A binder for this site on the DUF3870 domain-containing protein from Bacillales faced a mixed chemical problem. The target's strands displayed leucine, valine and phenylalanine among threonines and a glutamine, with several aspartates and an arginine around the rim. A nanobody had to cover the greasy surface while accommodating the polar and charged groups beside it.

Target sequence: MKTDDTILVTGFAQGPKGTTVYETYKTIGVVLVINTKTGVIEDAQFTVLTDLMDTYISSLVRGYDTKDGIAPLLEKVKKHCLVPSQGAVVQAIRSAWDRYQESRIKV

Starting nanobody: EVQLVESGGGLVQPGRSLTLSCAASGFTHSNILMGWYRQAPGKQRELVAAILKRIYHYADSVKGRFTISRDNAKNSIYLQMNSLRPEDTALYYCAAFDMLTNEEYWGQGTQVTVSS

Computed backbone of the complex, before any changes:
């Protein structure tokens, strides 16, 4: 794994009530590793219920160039991640992105 | 109650090795991002290495020399520090971030001093 000029950020969101993720974990968390020079998300990991879900969702996220903001990535996840917890996954990514943006402002 | 206890720091000569250990207790689940931070005098605390299931992350300054590992049976993480340099001198902290509660925990720190 390349770690040249990278930052690690986390995010989380509460799962929708009445779903398996809410009844099991209450929340979904994510770790993003972002290259600060290129703006590319180099790696991601989610606290979803199965390793397969984590691997698949992370594959949608890895390699995304954030120079156009996070919205195109969130739309990609919405279109390819058709699960009840989709909203929480999207919000967890947004949460981590907001934290990353805050770190860049605090110089 | 969550507790993190570091050990393994000391005074060593440049080029030598040390292994830091951090024993964790009080966690009720395995979604814990753990890692090592360090703070040299007059500098900000910086992330050295972190581990969560599939993710292994290292600061550029230590890549290739340091290795983070986890022993889940002992609820411990380790930092193998090889080819130590004077600029690695710092107070090293074990840290844990609970990915489900968004809470962070810190150990007391263990001093590593690299000098001739």
């Amino acid at each position: 794994m390349k770690t040249d000029d990278t930052i690690l950020v986390t995010g989380f969101a509460q799962g929708p009530k009445g779903t398996t993720v809410y009844e099991t974990y209450k929340t979904i968390g994510v770790v993003l590793v972002i290259n600060t020079k290129t703006g590319v998300i180099e790696d991601a990991q989610f606290t979803v219920l199965t390793d397969l879900m984590d691997t698949y969702i992370s594959s949608l996220v890895r390699g995304y160039d954030t120079k156009d903001g996070i919205a195109p990535l969130l739309e990609k996840v919405k279109k390819h991640c058709l699960v009840p917890s989709q909203g929480a996954v999207v919000q967890a990514i947004r949460s981590a992105w907001d934290r990353y943006q805050e770190s860049r402002i605090k110089v | 109650e969550v507790q993190l206890v570091e050990s393994g720091g000391g005074l060593v000569q440049p080029g030598r090795s040390l292994t830091l250990s951090c024993a964790a207790s009080g966690f009720t689940h395995s979604n814990i991002l753990m890692g090592w931070y360090r703070q040299a005098p007059g500098k900000q605390r910086e992330l050295v290495a972190a581990i969560l299931k599939r993710i292994y992350h290292y600061a550029d300054s230590v890549k290739g020399r340091f290795t983070i590992s986890r022993d889940n049976a002992k609820n411990s993480i380790y930092l193998q520090m090889n080819s130590l340099r004077p600029e690695d001198t710092a107070l090293y902290y074990c840290a844990a971030f609970d990915m489900l509660t968004n809470e962070e925990y810190w150990g007391q720190g263990t001093q590593v001093t690299v000098s001739s």

Every structure and outcome here came from computational prediction, and none was measured. Each step was made on the current lead, the best design up to that point, and compared with it. Residues were numbered sequentially along each chain, without an antibody numbering scheme.

## Step 1: Y56G

Y56G, in CDR2, was predicted to diminish binding. The binder's Tyr56 had only grazed target Met1, yet the glycine variant could not be placed reliably on the target. So faint a contact did not explain the loss; glycine may have made the loop too flexible.

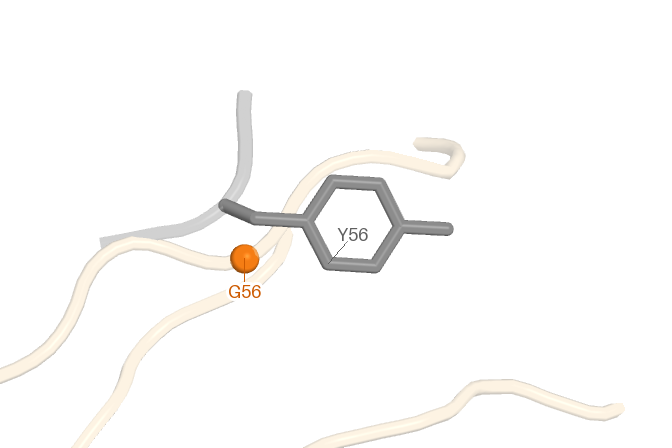
Y56G laid onto the earlier design's pose, with the old side chain gray and the new residue orange; target residues, blue in close-ups, were too distant to be drawn. Here and below, any dashes link polar atoms that lie close in one sampled model; the text goes by what most predictions agree on, which may be fewer bonds.

## Step 2: L33D/Y56S

L33D/Y56S gave a poorer predicted binder. In the current lead, Leu33 of CDR1 rested against target Leu8 and Tyr56 brushed target Met1, whereas the variant had no dependable binding geometry. A carboxylate beside a leucine was plausibly costly, but its effect could not be separated from the loss of the tyrosine.

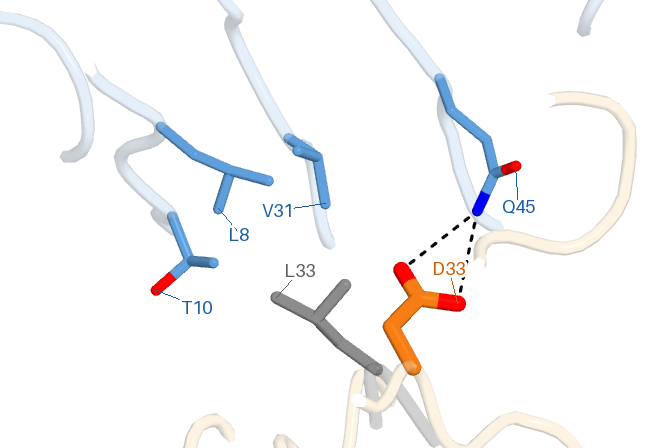
L33D with target Leu8, Thr10, Val31 and Gln45.

## Step 3: L33K/Y58F

Together, L33K/Y58F were predicted to impair binding. Lysine brought a positive charge to where the binder's Leu33 had met target Leu8, while Tyr58 of CDR2 had no consistent target contact to lose. No convincing complex emerged. Setbacks with both charges suggested that position 33 needed to be nonpolar, although neither charge was tried alone.

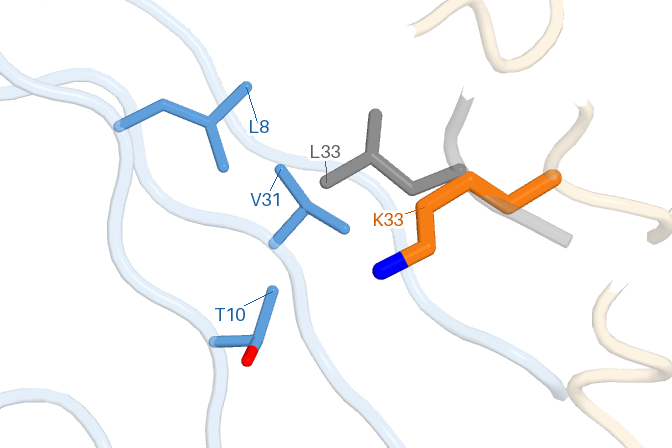
L33K with target Leu8, Thr10 and Val31.

## Step 4: N31T/R54Y

The pair N31T/R54Y was predicted to diminish binding. Asn31 of CDR1 had lain against target Thr47. Arg54 of CDR2 had formed a salt bridge with target Asp54 and hydrogen bonds to target Ser58 and the Ala44 backbone, while its own backbone bonded to target Gln45. The variant's placement was uncertain. Tyrosine could not supply that salt bridge, though N31T may have contributed too.

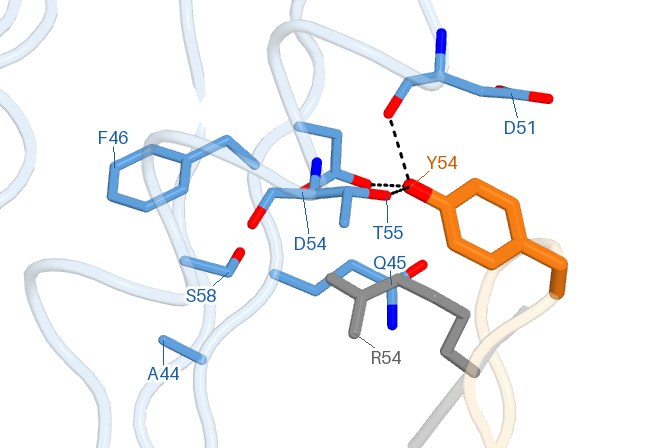
R54Y with target residues including Ala44, Gln45, Asp54 and Ser58.

## Step 5: L52K

With L52K, the nanobody was a poorer predicted binder. Leu52 of CDR2 had nestled against target Val31 and Gln45, and the lysine variant found no well-defined fit. The likely cost was stripping water from a charged amine next to a valine, with no acid among those neighbours to compensate.

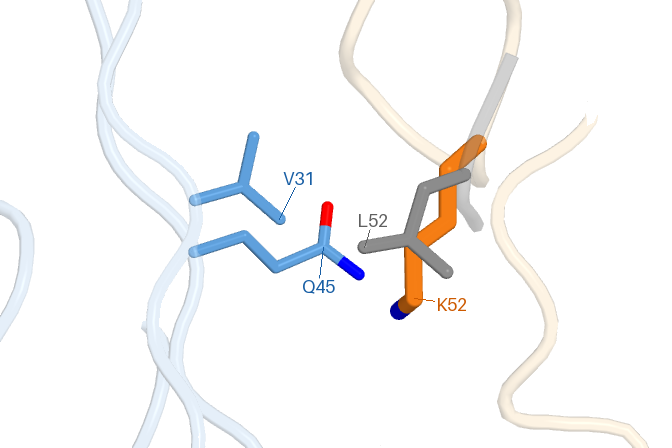
L52K with target Val31 and Gln45.

## Step 6: I55T

I55T left predicted binding about the same and was not carried forward. Ile55 of CDR2 had touched target Val31, Asp43, Ala44 and Gln45. Threonine kept only the packing and backbone hydrogen bond with Gln45, but added a side-chain hydrogen bond to that residue. The polar gain may have offset the lost packing.

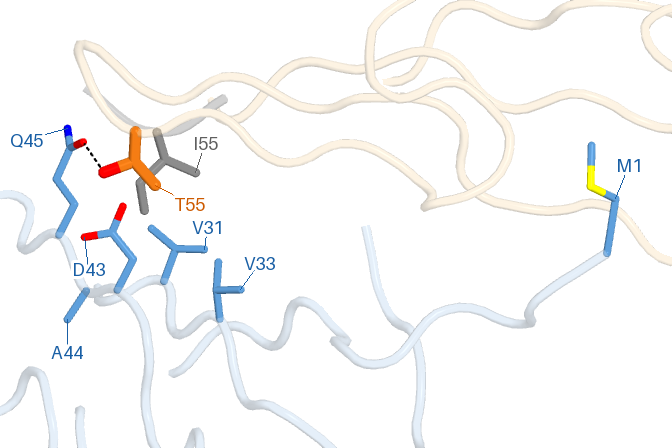
I55T with target residues including Val31, Asp43, Ala44 and Gln45.

## Step 7: R54H/F97Y

R54H/F97Y was predicted to impair binding. Histidine, shorter and mostly neutral, was unlikely to reproduce the links from the binder's Arg54 to target Asp54 and Ser58. Phe97 of CDR3 had only skimmed target Thr10. The variant yielded no trustworthy complex, and neither change could be singled out.

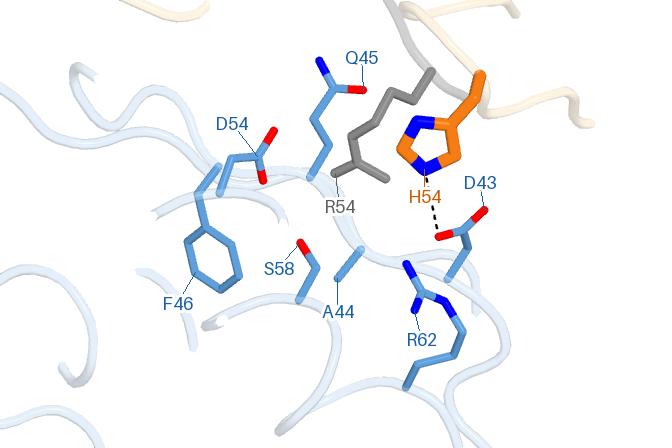
R54H with target residues including Asp43, Asp54, Ser58 and Arg62.

## Step 8: R54Q

On its own, R54Q made a poorer predicted binder. Glutamine could still donate hydrogen bonds, but lacked the charge to pair with target Asp54, and the variant did not dock convincingly. The binder's arginine apparently gained more from its polar partners than it paid for lying near the like-charged target Arg62.

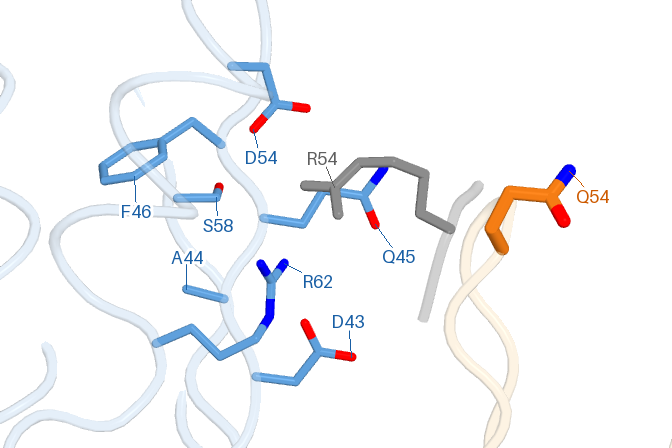
R54Q with target residues including Ala44, Asp54, Ser58 and Arg62.

## Step 9: R54P

R54P was predicted to diminish binding. Proline removed the side chain that had reached target Ala44, Asp54 and Ser58, and the binding mode became uncertain. Its ring may also have disturbed the stretch of binder backbone that had bonded to target Gln45.

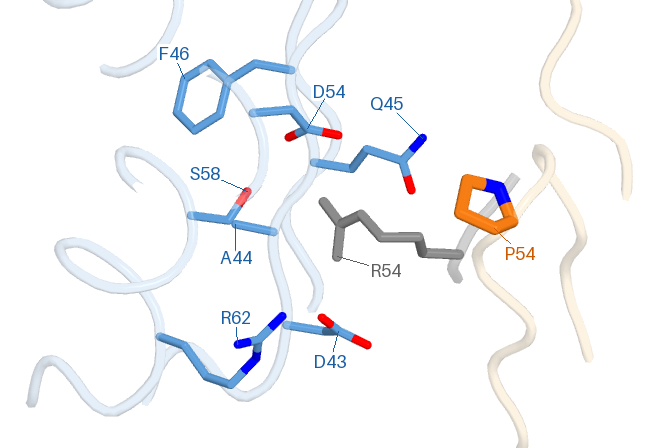
R54P with target residues including Ala44, Gln45, Asp54 and Ser58.

## Step 10: R54L

The change R54L was predicted to impair binding. Leucine offered hydrocarbon bulk but nothing to pair with target Asp54 or Ser58, and no reliable arrangement was found. All the replacements at binder position 54 were consistent with a need for arginine's combination of reach, charge and hydrogen-bond donors.

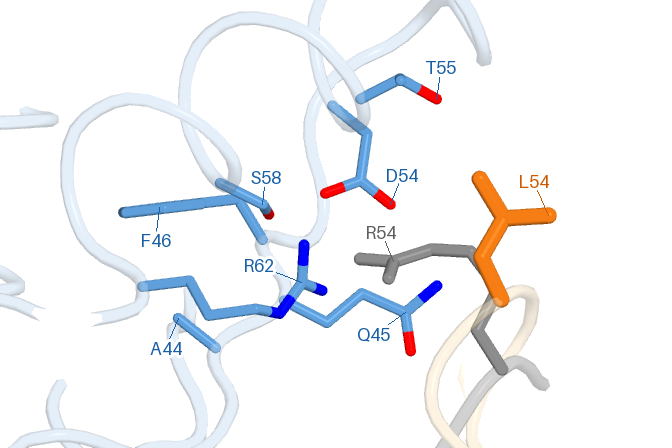
L54 of the R54L variant with target residues including Gln45, Phe46, Asp54 and Ser58.

## Step 11: K53R

Predicted binding was essentially unchanged by K53R, so the starting design remained the current lead. Both side chains at this CDR2 position leaned on target Gln45, while the salt bridge moved from target Asp51 to Asp54. Exchanging one acidic partner for another appeared to be an even trade.

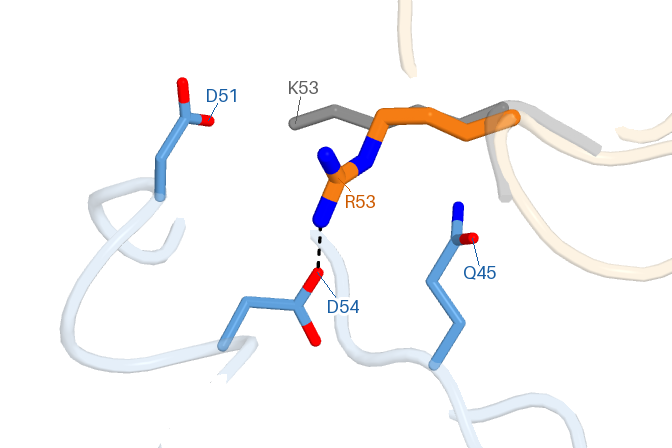
K53R with target Gln45, Asp51 and Asp54.

## Step 12: N102P

N102P was predicted to boost binding greatly, and the variant became the current lead. Proline sat against target Phe12, as the CDR3 asparagine had. Elsewhere, the binder's Asn31 gained a hydrogen bond to the backbone of target Val48, and its Met99 lost contact with target Val30. A hydrocarbon surface may have suited the aromatic ring better than a short polar amide, or the loop may have settled differently. The contacts alone did not account for so large a gain.

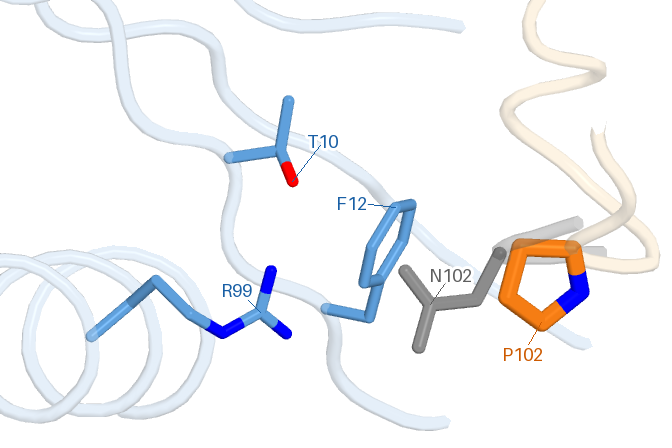
N102P with target Thr10, Phe12 and Arg99.

## Step 13: I55L

Adding I55L produced a better predicted binder, and the change was carried forward with N102P. Leucine retained the contacts with target Val31, Asp43, Ala44 and Gln45, and also reached Val33. Branching farther from the backbone probably let it cover more of this nonpolar patch.

Other binder residues adjusted as well. Arg54 gained a salt bridge with target Asp43, Leu47 met target Leu8 as Leu33 left it, and His57 lost contact with target Ile7.

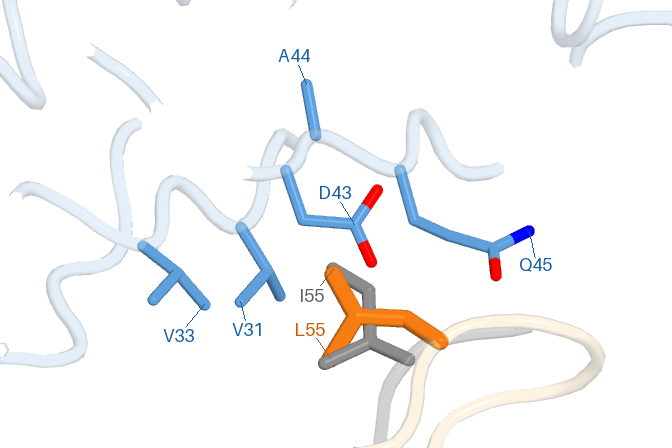
I55L with target Val31, Val33, Asp43, Ala44 and Gln45.

## Step 14: F97I/P102R

The CDR3 pair F97I/P102R was predicted to improve binding, and this variant took over as the current lead. In the preceding lead, Phe97 had pressed against target Thr10 and Phe12, whereas Ile97 made no persistent target contact. The binder's Arg102 stayed against target Phe12 in place of proline.

Arginine can lay its methylene chain or flat cationic head on an aromatic ring, and a smaller residue at 97 might have left it room. The contacts showed no clear gain, however, and neither change could be credited alone.

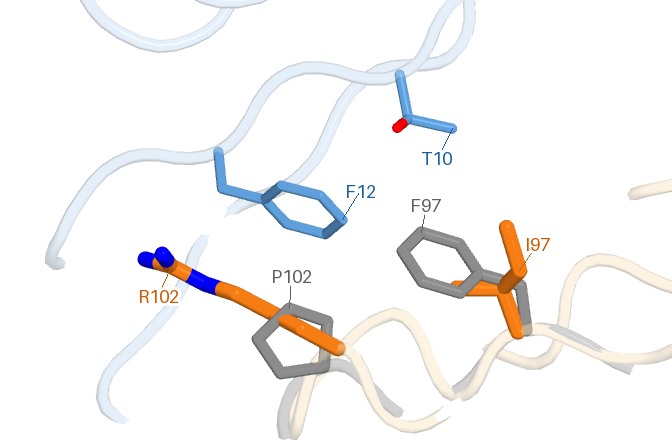
F97I/P102R with target Thr10 and Phe12.

## Step 15: L55Y/R102K

L55Y/R102K gave a far poorer predicted binder and was not kept. The binder's Leu55 had spanned target Val31, Val33, Asp43, Ala44 and Gln45, but tyrosine touched only Gln45, and the nanobody shifted on the target. Its Asn31 lost target Thr47 and Val48, and its Lys53 lost target Gln45. New contacts from binder Leu33, Arg54 and His57 to target Leu8, Asp51 and Asp43, respectively, did not compensate.

Since Lys102 still lay against target Phe12, an oversized ring at 55 seemed the likelier cause, though the two changes were not separated.

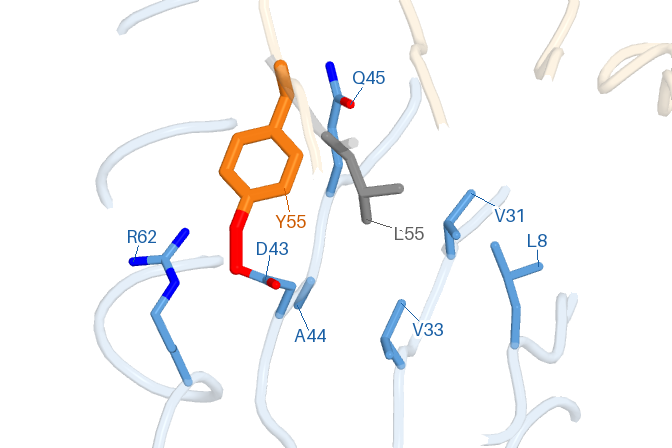
L55Y with target residues including Val31, Val33, Asp43, Ala44 and Gln45.

## Step 16: L33I

L33I was predicted to diminish binding sharply, leaving the current lead in place. Isoleucine kept the CDR1 leucine's contact with target Val31 and added target Leu8. The binder's Leu52 also gained a backbone hydrogen bond to target Gln45, and its Lys53 a salt bridge with target Asp51.

Against this, binder Asn31 lost its bond to the target Val48 backbone, and Arg54 lost both the salt bridge with target Asp43 and the bond to the target Ala44 backbone. Branching next to the backbone may have nudged the loops out of position, at a cost that the added contacts could not repay.

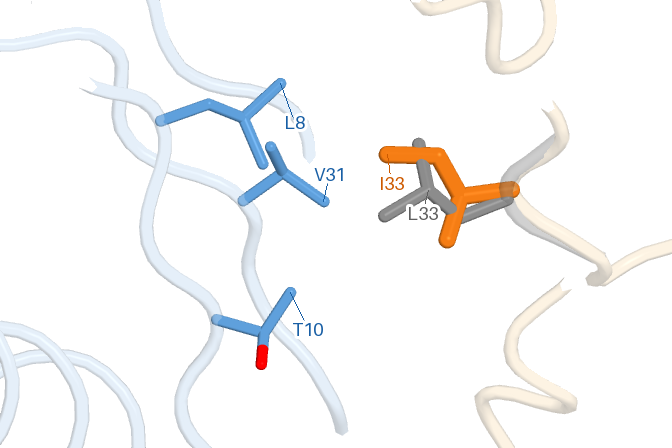
L33I with target Leu8, Thr10 and Val31.

## The final lead

The best design was the one from step 14, which differed from the start by I55L/F97I/N102R. It was a far better predicted binder than the starting nanobody, and its interface was modelled with confidence.

Final sequence: EVQLVESGGGLVQPGRSLTLSCAASGFTHSNILMGWYRQAPGKQRELVAAILKRLYHYADSVKGRFTISRDNAKNSIYLQMNSLRPEDTALYYCAAIDMLTREEYWGQGTQVTVSS

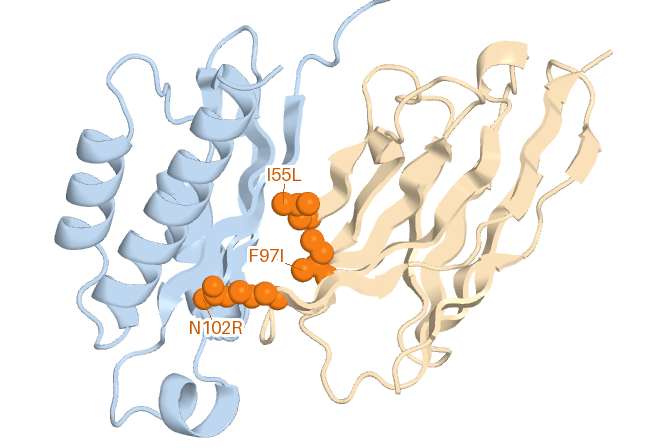
The whole final complex, with the target pale blue, the binder pale orange and the side chains that differ from the start as orange spheres.

## What the predictions favored

The predictions favored a CDR2 that combined polar anchoring with aliphatic packing. Arginine at binder position 54 paired with target Asp43 and Asp54 and hydrogen-bonded to Ala44, Gln45 and Ser58. Leucine was preferred at binder position 55, over target Val31 and Val33, and at 52, beside target Gln45. Position 53 accepted lysine or arginine.

In CDR1, the favored design had Leu33 against target Val31 and Asn31 bonded to the target Val48 backbone. In CDR3, position 102 faced target Phe12 and did well as proline, and better still as arginine paired with Ile97. The binder's His57, Met99 and Leu100 also covered target surface, but were never varied.

The predictions argued against replacing the binder's Arg54, and against lysine at 52, glycine at 56 and even the conservative isoleucine at 33. On the weaker evidence of paired changes, they also disfavored a charge at 33 and a bulky aromatic at 55. Overall, they favored side chains that fitted the nonpolar strands while leaving the surrounding hydrogen bonds and the Arg54 salt bridges intact.